# Fitting a helical minibinder to nicotinate-nucleotide adenylyltransferase

How does a helical binder cover exposed hydrophobic side chains while also satisfying the polar groups between them? This site on nicotinate-nucleotide adenylyltransferase mixes phenylalanine, proline and valine with histidine, serine and open loop backbone. Shielding nonpolar surface from water is generally favorable, but a polar group that loses its water needs another partner.

The target sequence: MSKAKLAVYGGAFNPPHAGHAQVMAALLPQAKQVLVVPSFCHPFGKQMVDFDLRVQWLEKIVGVFNEPRLVVDDCERELFRRKSPIFSIDLLRFIADRFGLDKKDVALVMGEDNLKVLHTFHGYQAIMDEFSVVTMPETINVHSTMIRDALKAGGDIPSSWIAPGLRMTDYRVFADTGRMSSDQSLKSA

The starting minibinder, 64 residues long: INSDMEKALAFIKEKDEELYKKQKKAYDLAIKLYKEGKYDEFKKVMDEMWKVYDELVAKLEAEN

Predicted structure:
């Protein structure tokens, strides 16, 4: 099996955490380049921290790797001006065109659980016809929602959840909002 | 469990809060069905949710 030329690792990263960093590490032997692509999704209410802050967090994490094949790409800012919402197929097509790559050399990164439901994604058939898929095992039990909930409740988070390159103080933005409403994040799974 | 559908739900909430409430309940049902191993029913719910999304988009485009 040949490696993909480009693996697209999309996500909200709201916030990024140790689990995301483990996925980044596991992707490097499977692709010639890995793009970490934060969602631009316009926040309605308190669901998403500012896009630029999420990019800055990811740059800190990626920087720890000291690996030029692992790159943060803020391209959804540009794509969002043309299409909203941005589905996985839209992002893949945009990236392949932008890099001048054969679509088959561009891979969508999926967790094993998400692979089971990939057939319910928007444009599923086009994804399978045009692109490749790289699957990652789910090995760490932390989600961005758990981090947000713990900080809203006034607690700290375990150091094991903290992404390399970030510190506890980076996560405290989720405590400082002052919002008391229930956080039924769209990212909770 | 489906980031595309979650982005569609966010879009629906921005455009039609009442429709969002209905679709959110459907999504919660889909998650429950998936966890119970009822994969055919899960897919049917998701397919219906996409039909509703497509209808909303078509309606909004016609209003332009």

Nothing here is measured at the bench; all structures and effects on binding are a model's predictions. Each mutant is made from the best binder so far, the incumbent, and compared with it.

## D4Y

Binder Asp4, in helix 1, lies against target Phe87, Phe121 and His122, and hydrogen-bonds to the Ser88 side chain and the backbone of Ser88 and His122. What happens with tyrosine here?

The modelled interaction gets far weaker, and the mutant cannot be placed reliably on the target. A bulky ring probably cannot reproduce the small carboxylate's hydrogen bonds.

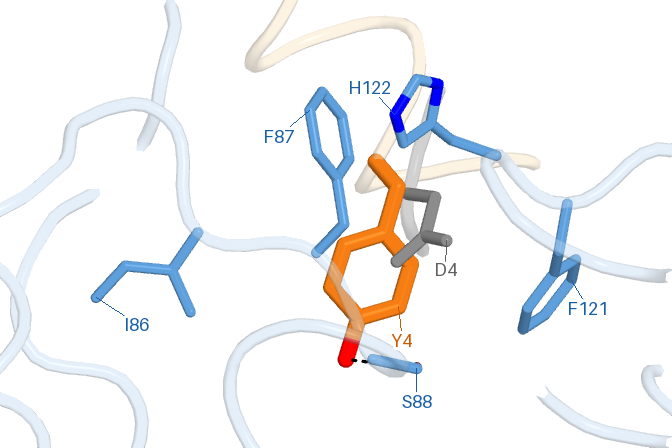
D4Y near target Phe87, Ser88 and His122, with the old side chain gray, the new one orange and target residues blue. Here and below, any dashes link polar atoms that lie close in one sampled model; the discussion ignores those that don't recur across predictions.

## K13M

Binder Lys13, in helix 1, rests against target Phe44. How does uncharged methionine compare?

The mutant scores about level, so lysine stays. Methionine only grazes Phe44, while binder Ala10 gains contact with target Pro43; these small changes may offset each other.

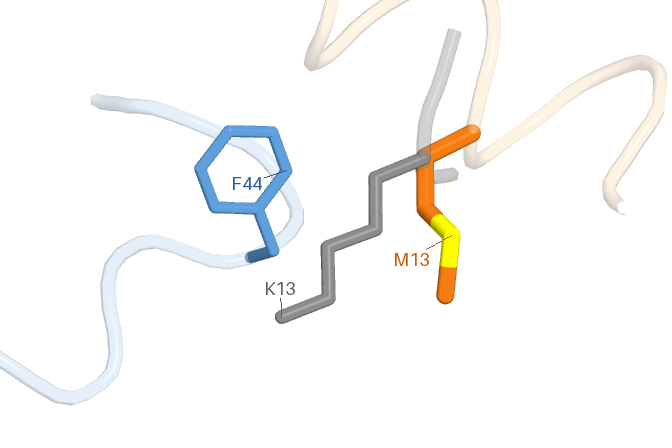
K13M beside target Phe44.

## F11L

Binder Phe11, in helix 1, meets target Pro85. What does exchanging its ring for leucine do?

The calculation disfavors it. Leucine still reaches Pro85, so the difference may lie in how well a broad aromatic face covers a proline ring.

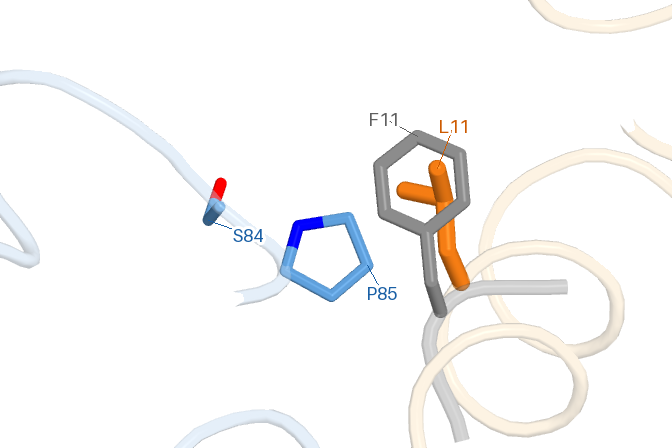
F11L beside target Ser84 and Pro85.

## A10L

Binder Ala10, in helix 1, just brushes target Phe44. What comes of enlarging it to leucine?

The modelled interaction is essentially unchanged, and alanine remains. Leucine does settle against Phe44, but added contact with this ring apparently brings little.

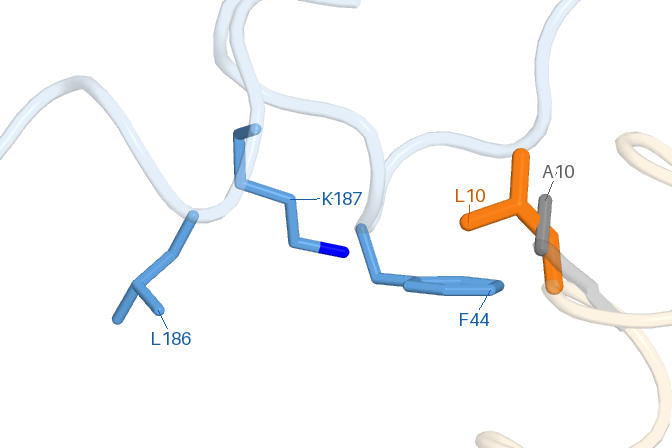
A10L with target Phe44, Leu186 and Lys187.

## F42Q

Binder Phe42, in helix 3, covers target Val117 and Thr120. How does polar glutamine fare there?

It scores below the incumbent. Glutamine hardly reaches Val117, suggesting a loss of useful hydrophobic cover. Distant contacts change too: binder Asp54 gains a hydrogen bond to target His122, while binder Lys7 loses its salt bridge to target Glu76.

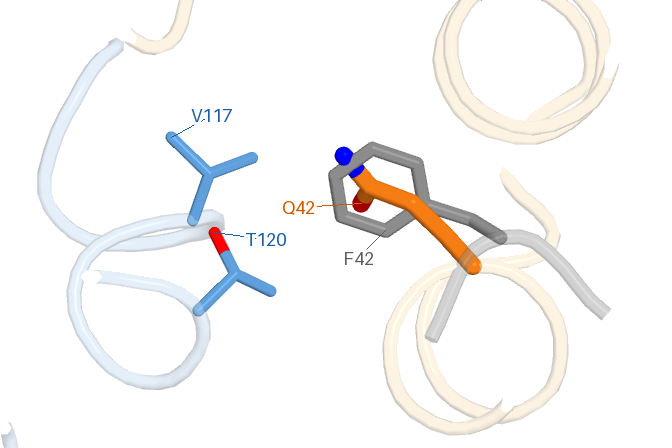
F42Q beside target Val117 and Thr120.

## Y20W

Binder Tyr20, in helix 2, makes no consistent contact with the target. Does the larger tryptophan change anything?

The calculation has no real preference, and tyrosine is kept. Tryptophan finds no lasting partner either, as expected for a position outside the interface.

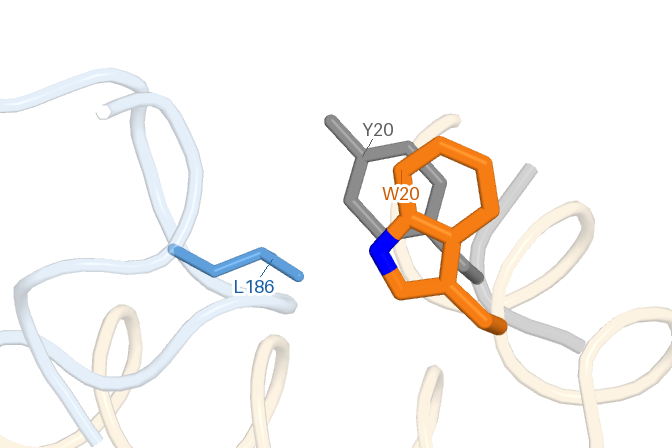
Y20W with target Leu186.

## A8E

Binder Ala8, in helix 1, sits against target Phe87. What follows when it becomes glutamate?

The mutant is heavily disfavored by the calculation. Glutamate still touches Phe87, and contacts appear elsewhere with target Pro43 and Phe44, but binder Asn2 loses its hydrogen bond to the target Thr120 backbone. The likely cost is forcing bulk and charge against an aromatic ring.

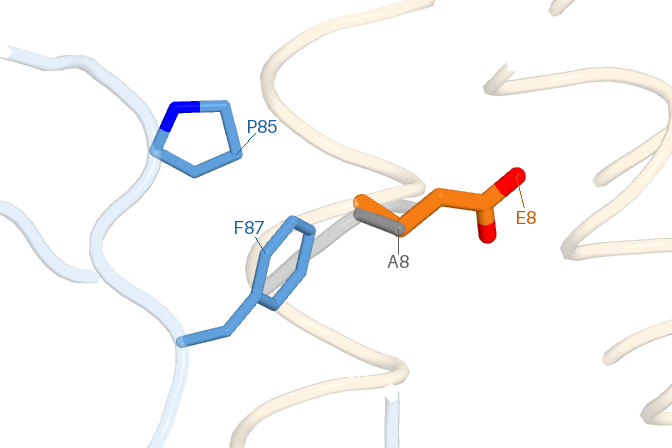
A8E beside target Pro85 and Phe87.

## N2V

Binder Asn2, in the N-terminal loop, touches target Phe121 and hydrogen-bonds to the side chain and backbone of Thr120. What is the effect of valine, whose side chain cannot make such bonds?

The modelled interaction gets stronger, and this mutant becomes the incumbent. The binder shifts, with Val2 now against target His42 and Pro43, and binder Met5 forming a backbone hydrogen bond with target Thr120. The new arrangement seems to outweigh its losses, which include binder Asp4's bond to the target Ser88 side chain and the salt bridge to target Glu76.

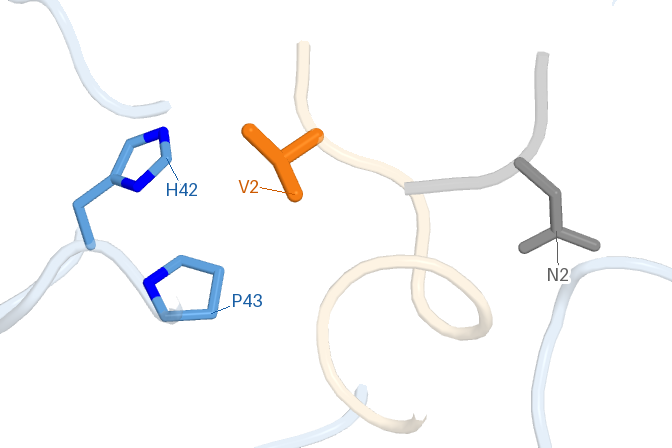
N2V near target His42 and Pro43, with the old binder laid onto the new pose.

## I1E

Binder Ile1, at the tip of that loop, skims target Gly10. How does glutamate do in its place?

It scores above the incumbent and is carried forward with N2V. Glu1 lies against target Gly11 and hydrogen-bonds to the Ala12 backbone. Exposed backbone plausibly suits a polar residue better than a hydrocarbon.

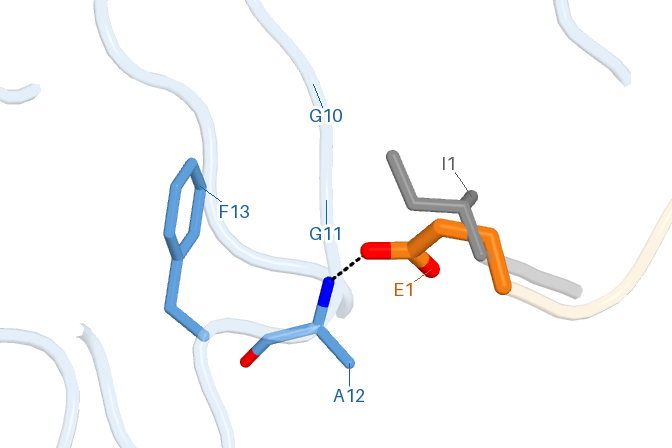
I1E beside target Gly10, Gly11, Ala12 and Phe13.

## K7F

Binder Lys7, in helix 1, runs along target Pro85 and Phe87 and hydrogen-bonds to the Ile86 backbone. What does phenylalanine make of these neighbors?

This mutant falls far below the incumbent in the calculation. The ring keeps both nonpolar partners and adds target His42 and Pro43, but the hydrogen bond disappears. Wider contact apparently cannot compensate for leaving that backbone without its partner.

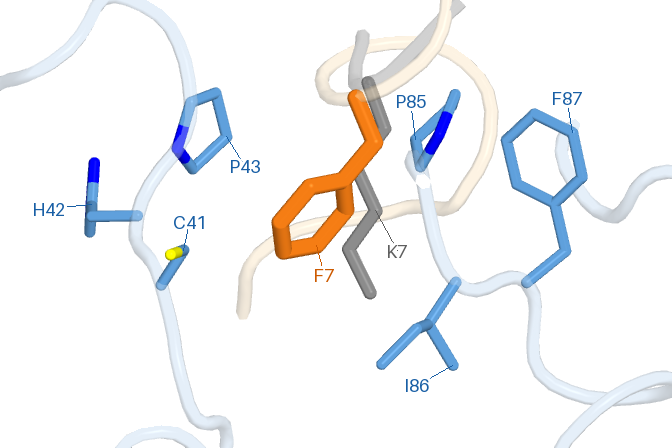
K7F among target His42, Pro43, Pro85, Ile86 and Phe87.

## D4E and K43N

Binder Asp4 now touches target Phe87 and Phe121 and bonds to the backbone of Ser88 and His122. Binder Lys43, in helix 3, leans on target His119. What if they become glutamate and asparagine, respectively?

The calculation favors the pair, and both join the incumbent. Glu4 keeps aspartate's contacts and restores the bond to the target Ser88 side chain. Asn43 hydrogen-bonds to the backbone of target Lys116 and His119 and touches Val117 and His119. Binder Tyr39 and Asp47 also gain contacts, while binder Met5 leaves target Thr120. Better hydrogen bonding is a plausible cause, though neither mutation can be credited alone.

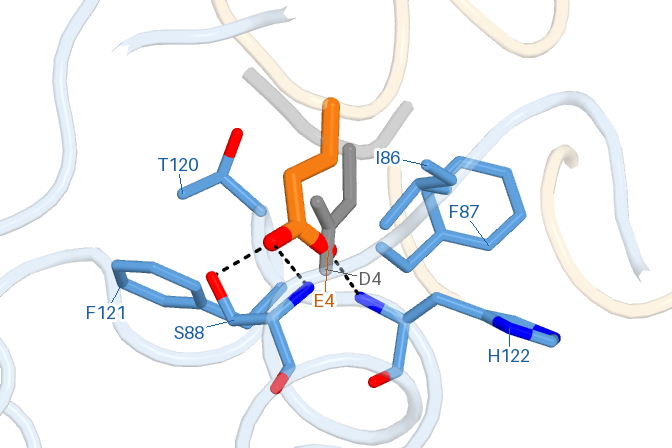
D4E among target Phe87, Ser88, Phe121 and His122.

## E4M

Binder Glu4 bonds to target Ser88 and His122 while touching Phe87 and Phe121. How does methionine, similar in length but nonpolar, compare?

The modelled interaction becomes much weaker, with no dependable placement of the binder. Taken with D4Y, this suggests that the position needs its carboxylate despite the aromatic surroundings.

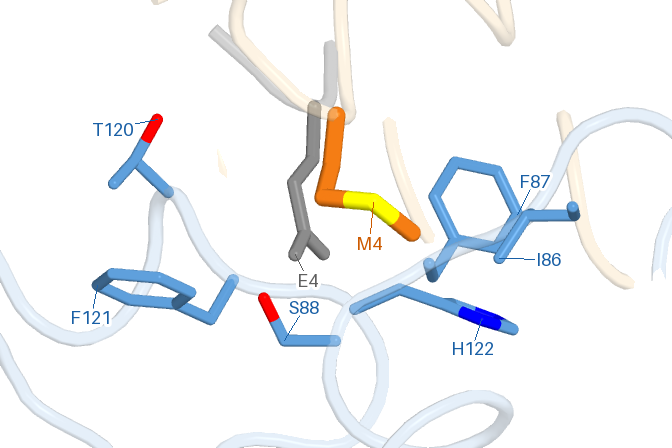
E4M laid onto the earlier design's pose, near target Phe87, Ser88, Phe121 and His122.

## E6A

Binder Glu6, in helix 1, has only glancing contact with target Pro43 and Phe44. What does trimming it to alanine do?

Mutant and incumbent score about the same, so glutamate stays. Alanine just brushes Phe44, and neither side chain seems to contribute much.

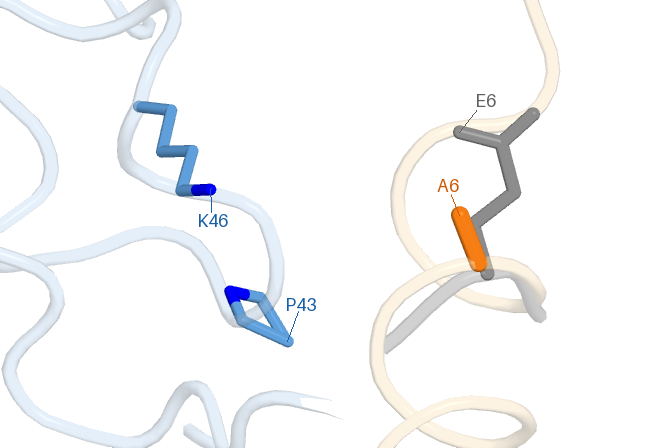
E6A with target Pro43 and Lys46.

## Y34M

Binder Tyr34, in helix 2, rests on target Val117. How does flexible methionine perform?

The modelled interaction holds steady, and tyrosine is retained. Methionine also meets Val117, so this contact does not appear to require a ring.

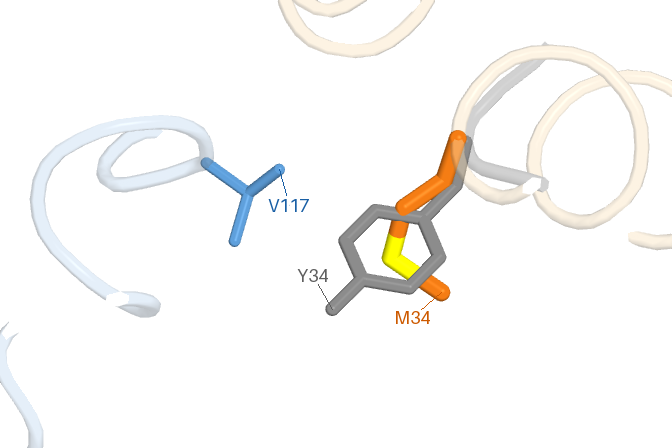
Y34M beside target Val117.

## Y34L and D54N

Binder Tyr34 touches target Val117, and binder Asp54, in helix 3, hydrogen-bonds to target His122. What happens with leucine at the first position and asparagine at the second?

The calculation finds little difference, and neither is adopted. Leucine scarcely reaches Val117, asparagine preserves the hydrogen bond, and binder Tyr53 gains contact with target His122. Both the ring and the charge look dispensable, although opposing effects could be cancelling.

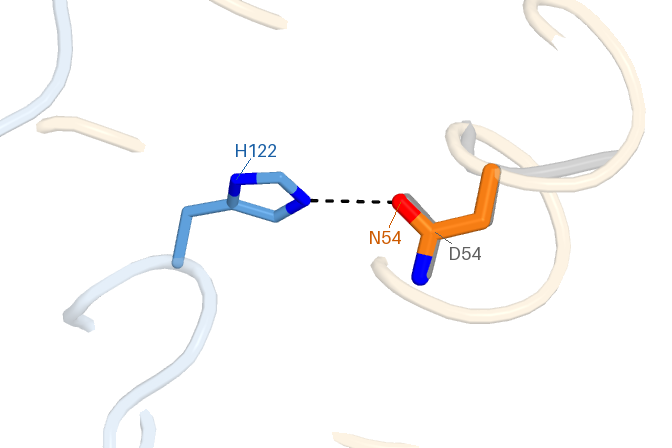
D54N beside target His122.

## K13F and D47F

Binder Lys13 now only grazes target Phe44, while binder Asp47, in helix 3, touches and hydrogen-bonds to target His119. What does phenylalanine at both positions bring?

The modelled interaction weakens, and the incumbent stands. Binder Phe13 lies against Phe44, and binder Phe47 touches His119 without the hydrogen bond. That lost bond is a reasonable suspect, but the two mutations are not tested separately.

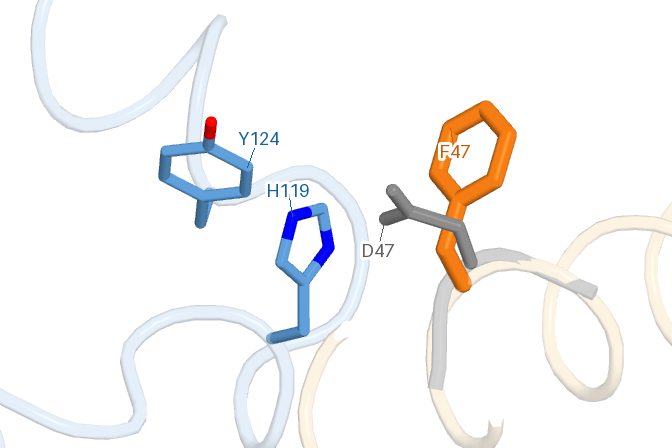
D47F with target His119 and Tyr124.

## The resulting design

The best design carries I1E, N2V, D4E and K43N. It scores far above the start, and its interface is predicted with confidence.

Its sequence: EVSEMEKALAFIKEKDEELYKKQKKAYDLAIKLYKEGKYDEFNKVMDEMWKVYDELVAKLEAEN

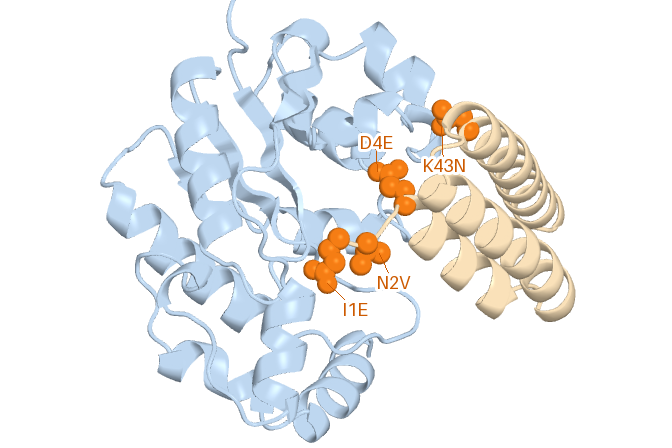
The whole final complex, with the target pale blue, the binder pale orange and side chains that differ from the start as orange spheres.

## What does this target want from a binder?

The predictions favor hydrogen bonds to exposed target backbone, surrounded by well-fitted nonpolar contact. The clearest preferences are a carboxylate at binder position 4, facing target Ser88 and His122, and lysine at position 7, reaching target Ile86. At the binder's N-terminus, they favor glutamate at position 1 and valine at position 2. Asparagine at binder position 43 is favored in combination with Glu4.

Around these polar contacts, the predictions prefer small binder Ala8 against target Phe87, aromatic binder Phe11 over target Pro85, and binder Phe42 over target Val117 and Thr120. Binder Met46, Trp50 and Tyr53 also line the modelled interface, but remain untested.

The calculations argue against replacing the hydrogen-bonding residues at binder positions 4 and 7, and possibly 47, with hydrophobic ones. They also disfavor glutamate at position 8 and glutamine at 42. Extra contact with target Phe44 brings no predicted gain, and binder positions 6, 20, 34 and 54 appear tolerant of the mutations tried.